# Mutating an antibody Fv against a biotin carboxyl carrier protein

Our target is the biotin carboxyl carrier protein subunit of acetyl-CoA carboxylase from Thermoprotei.

Target sequence: MRRKFRVVLDGEVYEVEVEVEEGLSDLETLLRSLQTGIVRSVSTTGREVGARAEGAIQAPITGRVVEVRVKAGEMVDAGSTLVVMEAMKTRVEVRAPKRGRVREVYVKAGDVVKQGDPLLALA

Starting Fv, numbered sequentially along each chain: VH: EVQLVQSGAEVKKPGESLRISCKGSGYTFTNLAIEWVRQMPGKGLEWMGDIFPDDSDTTYSPSFQGHVTISADKSISTAYLQWSSLKASDTAMYYCARTNDSGGTAEGYWGQGTLVTVSS VL: DIVMTQTPLSLPVTPGEPASISCKSSQSVLYSPIASKYLTWYLQKPGQSPQLLIYWLSDRASGVPDRFSGSGSGTDFTLKISRVEAEDVGVYYCQNSFGLPRTFGQGTKLEIK

The two are predicted to dock like this:
Amino acid sequence: MRRKFRVVLDGEVYEVEVEVEEGLSDLETLLRSLQTGIVRSVSTTGREVGARAEGAIQAPITGRVVEVRVKAGEMVDAGSTLVVMEAMKTRVEVRAPKRGRVREVYVKAGDVVKQGDPLLALA
Amino acid sequence: EVQLVQSGAEVKKPGESLRISCKGSGYTFTNLAIEWVRQMPGKGLEWMGDIFPDDSDTTYSPSFQGHVTISADKSISTAYLQWSSLKASDTAMYYCARTNDSGGTAEGYWGQGTLVTVSS
Amino acid sequence: DIVMTQTPLSLPVTPGEPASISCKSSQSVLYSPIASKYLTWYLQKPGQSPQLLIYWLSDRASGVPDRFSGSGSGTDFTLKISRVEAEDVGVYYCQNSFGLPRTFGQGTKLEIK
């Protein structure tokens, strides 16, 4: 029989359809499919990240935003510090990977973010 | 200081074309998106789409995709909303807007609105 | 698309009394804690363009009195006015700015009774 599961991985939702033997629990079914590789389809059912997030600079770690050093509309050079984060009492600088214009800013000082969360969009 | 000044009210017939404008001043126009919002008579606000004037990157609400055209002329700091064939249901107030000074996605600056009336 | 549902749609109040407006989103933001920060409130006074009231869930726009406060989490959001004044008359809109399209609530018309 066919069963569908919703799996959350790194903030993204996937819908996984598998074909399984009757009598297995949903957990056993999912675990067995992952172990055997018998998966009929995988689809992403939704993304909680904003529409500009395809170009977004993502949080490299889970932590707290200490400072946002840029504003929307600002041109930045490669290597410029965009955001300062704190994780486990360590400061982490998030730097521009390229020269570009800041399109949208998704965070402010004090925000708690997860690894992979969008911090800002750079185009 | 930051101002968005829209073109004047329009009275049109179904099937006619129309382009309304939104001129930005008091900031560097190319740096920030201009958004368009519809308000039908007696109704609430509806987001139509936006444009980044520097490269004309444009996004439409699915409800408006294919029904309107959003464009900009950065040389004169102006964004446009355009219909190729108006319908009576296009009768509404149309606003342009720009993000607030914090650079988020909230609209801190709004034009005065352009009333478009489409009737036989 | 995220649907934003406001209640009440009409809110008659006596000056000096508190007011509260609810806004609920159709989707949970469980996958990204940042998404709930994009809850925005606008006020449209009679005959005027909308004006920004609250952004980033709870931050007041410039010039907005401290009697206005925003709060919420998950899918449930609230705008509170601690003491309503005559100048507060108008239609209040919540907006989810998290994704595209941006989506507004239906509006809450605040009136003096």

Every structure and effect we discuss is a computed prediction, not a measurement.

1. We begin with light-chain Y38H. Tyr38, in CDR-L1, packs against target Tyr106 and hydrogen-bonds to the backbone there and at Val105. The variant has higher predicted affinity than the start and becomes the incumbent. Histidine keeps both Tyr106 contacts, and light-chain Trp56 now reaches that tyrosine too, perhaps because the smaller ring leaves it room.

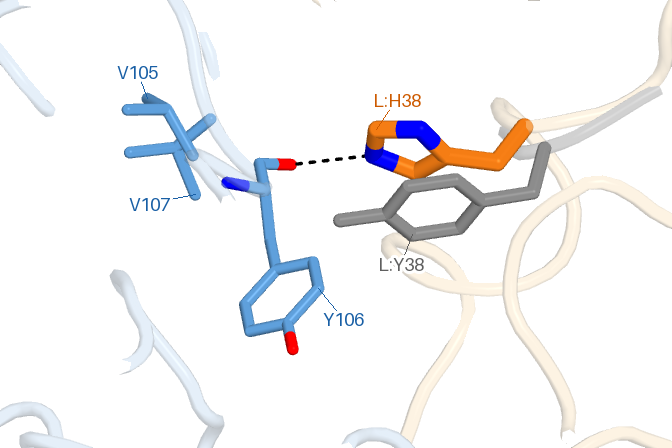
Light-chain Y38H, with the old side chain gray, the new one orange, and target Val105, Tyr106 and Val107 blue. Dashes in these pictures mark polar contacts in a single prediction; the description keeps to bonds found in a majority of the models.

2. Next come heavy-chain T99I+D101S+E107F and light-chain L100P. In CDR-H3, Asp101 grazes target Ala72, while Thr99 and Glu107 make no lasting contact; light-chain Leu100 rests on target Arg52. Predicted affinity stands above the incumbent's, so we carry all four forward. The pose shifts, proline covers target Ala51 as well as Arg52, and heavy-chain Leu32 gains target Gly73. The new CDR-H3 residues make glancing contacts at most. The Fv may be better seated, but we cannot credit any one mutation.

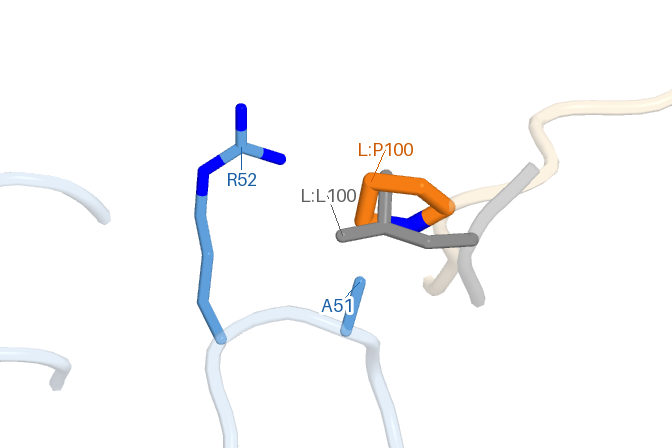
Light-chain L100P with target Ala51 and Arg52.

3. Now take heavy-chain N31G+S102G+G104N and light-chain L30I. Asn31 lies against target Gly73 and hydrogen-bonds to Arg101; the other three have little or no contact. This set is predicted to impair binding. Glycine cannot supply that side-chain hydrogen bond, and light-chain Trp56 leaves target Tyr106. Either loss could contribute.

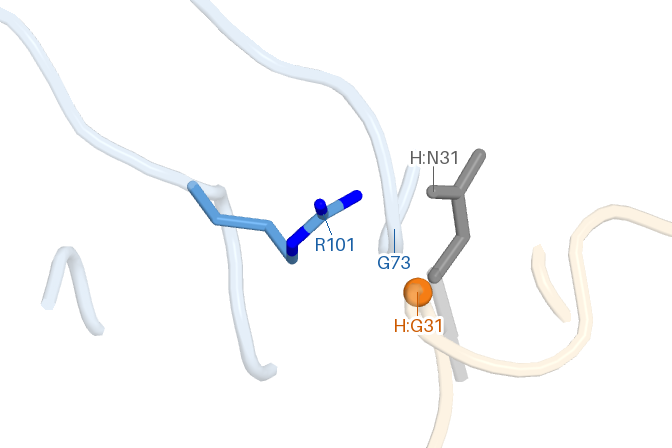
Heavy-chain N31G with target Gly73 and Arg101.

4. Consider heavy-chain N31H+T59R with light-chain Y31V+P100V. Asn31 holds target Gly73 and Arg101, Thr59 brushes Arg52, Pro100 covers Ala51 and Arg52, and Tyr31 has no steady partner. The variant gives a predicted loss of affinity. His31 preserves the asparagine's contacts, but Arg59, while pairing with target Glu104, brings positive charge beside Arg103. The pose moves, heavy-chain Asp50 and Phe52 lose target Arg52, and heavy-chain Asp54 loses Arg103. Disrupting this arginine network is a plausible cause.

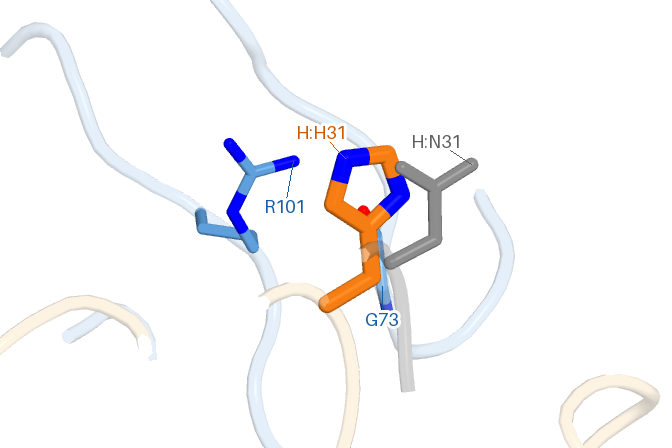
Heavy-chain N31H with target Gly73 and Arg101.

5. Light-chain Leu30 has no stable contact with the target. Introduce L30F and what you get is essentially no shift in predicted binding, so the incumbent stays. Phenylalanine finds no partner either, which probably explains the tolerance.

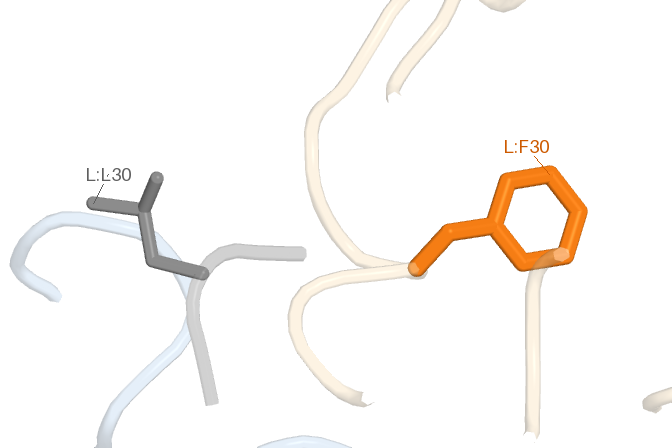
Light-chain L30F, with the old binder laid onto the new pose and no target residue close enough to draw.

6. We turn to heavy-chain F52Y+D54S+T105D with light-chain Y31I. Phe52 packs on target Arg52 and Arg103, Asp54 forms salt bridges with Arg101 and Arg103, and Thr105 meets Tyr106; Tyr31 is unengaged. Introducing these mutations sharply lowers predicted binding. Tyr52 keeps only Arg103, Ser54 loses both bridges, and Asp105 sits near target Glu104. We have probably removed useful attraction and added repulsion together.

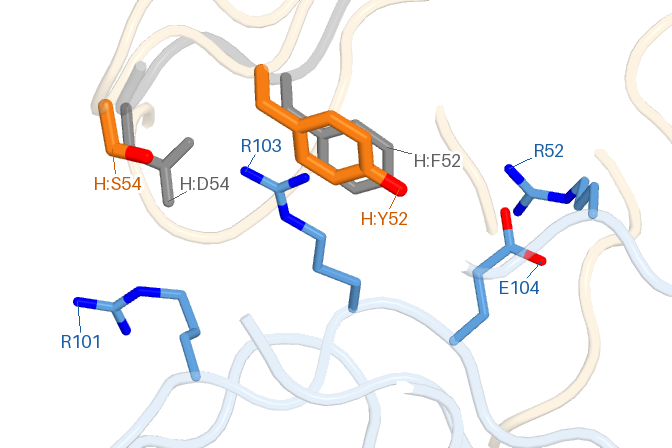
Heavy-chain F52Y+D54S with target Arg52, Arg101, Arg103 and Glu104.

7. Heavy-chain F52P changes only the ring that contacts target Arg52 and Arg103. This variant has lower predicted affinity than the incumbent. Proline retains Arg103 but loses Arg52. A broad aromatic face suits arginine's flat, charged end, and proline may also constrain CDR-H2. Tyrosine lost Arg52 too, amid other mutations, so being aromatic may not suffice.

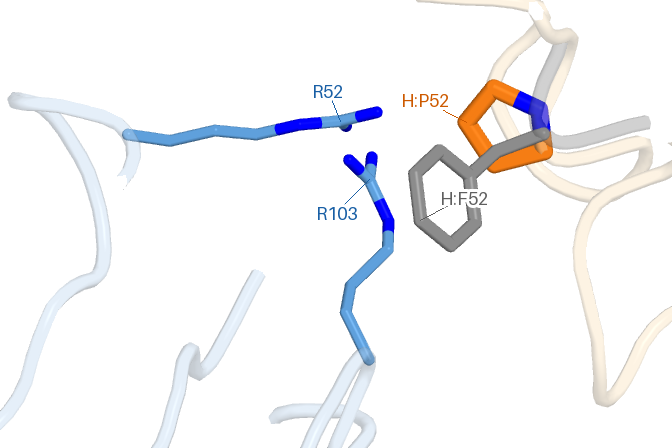
Heavy-chain F52P with target Arg52 and Arg103.

8. Here we combine heavy-chain D54W with light-chain L30D+H38M+D59Q. Asp54 bridges target Arg101 and Arg103, His38 bonds to the Tyr106 backbone, Asp59 pairs with Lys108, and Leu30 is free. Predicted affinity stands below the incumbent's. Trp54 lies against target Met75 and Arg101, and Met38 still packs on Tyr106, but all those polar links are gone. Heavy-chain Asp55 also loses target Arg103. The new packing apparently fails to compensate.

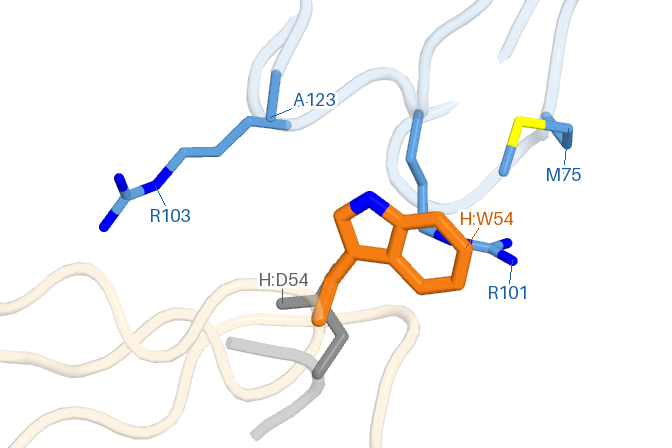
Heavy-chain D54W with target Met75, Arg101, Arg103 and Ala123.

9. Now we try heavy-chain D54N with light-chain P33I+I34L+P100A. Asp54 holds its two arginines, Ile34 nestles against target Tyr106, Val107, Val113 and Asp117, Pro100 covers Ala51 and Arg52, and Pro33 has no steady contact. The combination is expected to impair binding. Asn54, similar in shape but uncharged, loses both bridges. Leu34 trades Tyr106 and Asp117 for Pro118, and Ala100 only skims target Gly50. Lost charge and altered packing may both matter.

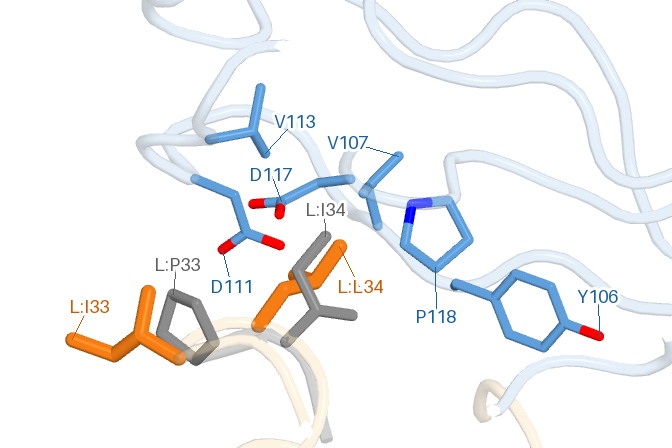
Light-chain I34L+P33I with target Tyr106, Val107, Asp111, Val113, Asp117 and Pro118.

10. Light-chain P100L restores the original leucine where proline covers target Ala51 and Arg52. The variant gives predicted parity, and we keep proline. The pose shifts and leucine retains only Arg52. This suggests that the gain in variant 2 owes more to its heavy-chain mutations, though we cannot say which.

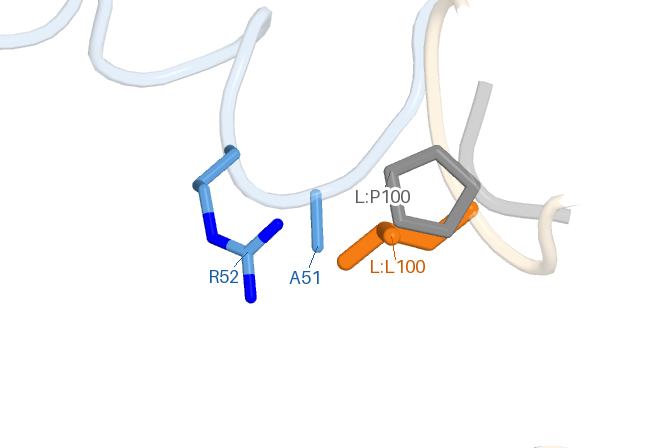
Light-chain P100L with target Ala51 and Arg52.

11. Light-chain Val29 leans on target Glu48. Introduce V29L and you get about the same predicted binding, leaving the incumbent in place. Leucine drops the contact, so this touch on a target loop probably contributes little.

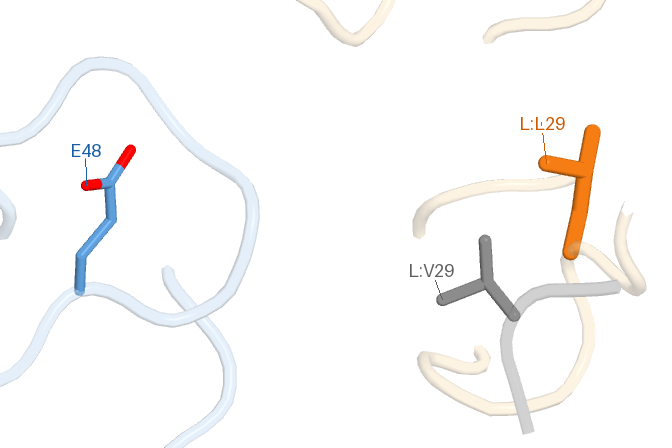
Light-chain V29L with target Glu48.

12. Heavy-chain Ser101 grazes target Lys71 and Ala72. Introducing S101V leaves predicted binding essentially intact, and we retain serine. Valine only brushes Ala72, so the hydroxyl seems dispensable. Light-chain Phe98 gains target Ala53 and Pro118, without evident benefit.

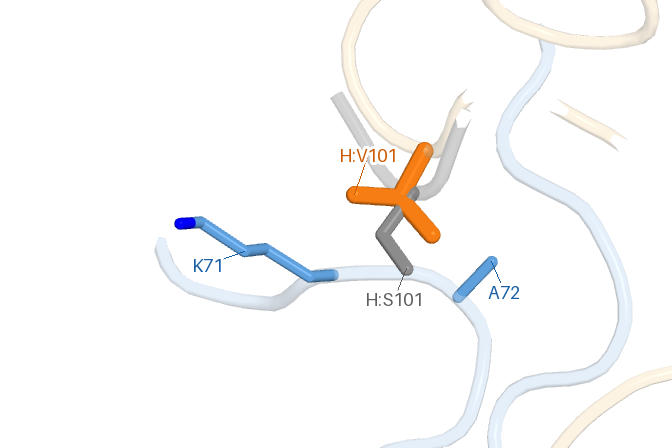
Heavy-chain S101V with target Lys71 and Ala72.

13. Heavy-chain D57E lengthens an acid that pairs with target Arg103. The variant's predicted affinity is similar to the incumbent's, so aspartate stays. Glutamate makes the same salt bridge, and the flexible side chains presumably absorb the extra length.

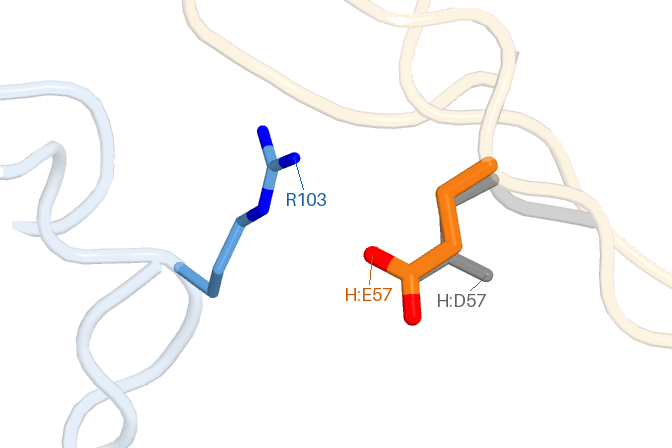
Heavy-chain D57E with target Arg103.

14. Heavy-chain L32Q replaces a leucine packed against target Ala72 and Gly73. Predicted affinity stands below the incumbent's. Glutamine hydrogen-bonds to the Ala72 backbone but gives up the packing. That bond probably cannot repay the lost nonpolar contact and the cost of taking an amide out of water.

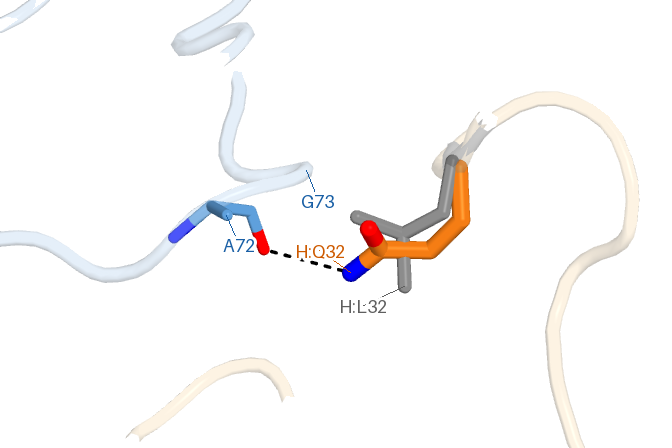
Heavy-chain L32Q with target Ala72 and Gly73.

Our best design is therefore variant 2, carrying heavy-chain T99I+D101S+E107F and light-chain Y38H+L100P. Its modelled interface is confident, and it is predicted to bind far better than the start.

Final sequence: VH: EVQLVQSGAEVKKPGESLRISCKGSGYTFTNLAIEWVRQMPGKGLEWMGDIFPDDSDTTYSPSFQGHVTISADKSISTAYLQWSSLKASDTAMYYCARINSSGGTAFGYWGQGTLVTVSS VL: DIVMTQTPLSLPVTPGEPASISCKSSQSVLYSPIASKHLTWYLQKPGQSPQLLIYWLSDRASGVPDRFSGSGSGTDFTLKISRVEAEDVGVYYCQNSFGPPRTFGQGTKLEIK

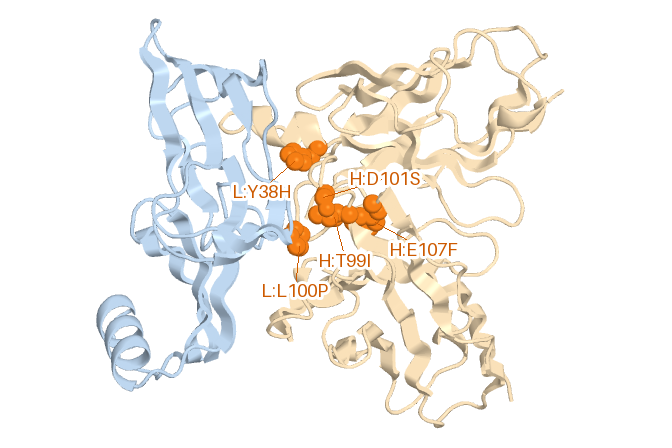
The final complex, with the target pale blue, the binder pale orange, and side chains that differ from the start as orange spheres.

So what does this target want? Against its Arg52, Arg101 and Arg103, the predictions favor heavy-chain Phe52 surrounded by acids at 50, 54, 55 and 57, with either acid serving at 57. Beside target Ala72 and Gly73, they favor nonpolar heavy-chain Leu32, with Asn31 hydrogen-bonding to target Arg101.

Around target Tyr106, they favor light-chain His38, supported by Ile34, Trp56 and Phe98. Light-chain Lys37, Asp59 and Arg102 add salt bridges to target Asp111, Lys108 and Glu104, though none is tested alone. Light-chain 29, 30 and 100 and heavy-chain 101 tolerate the single mutations tried.

The predictions argue against proline at heavy-chain 52 and glutamine at heavy-chain 32. Less certainly, because these mutations come in groups, they also argue against neutralizing heavy-chain Asp54, putting positive charge beside target Arg103, or putting an acid beside target Glu104.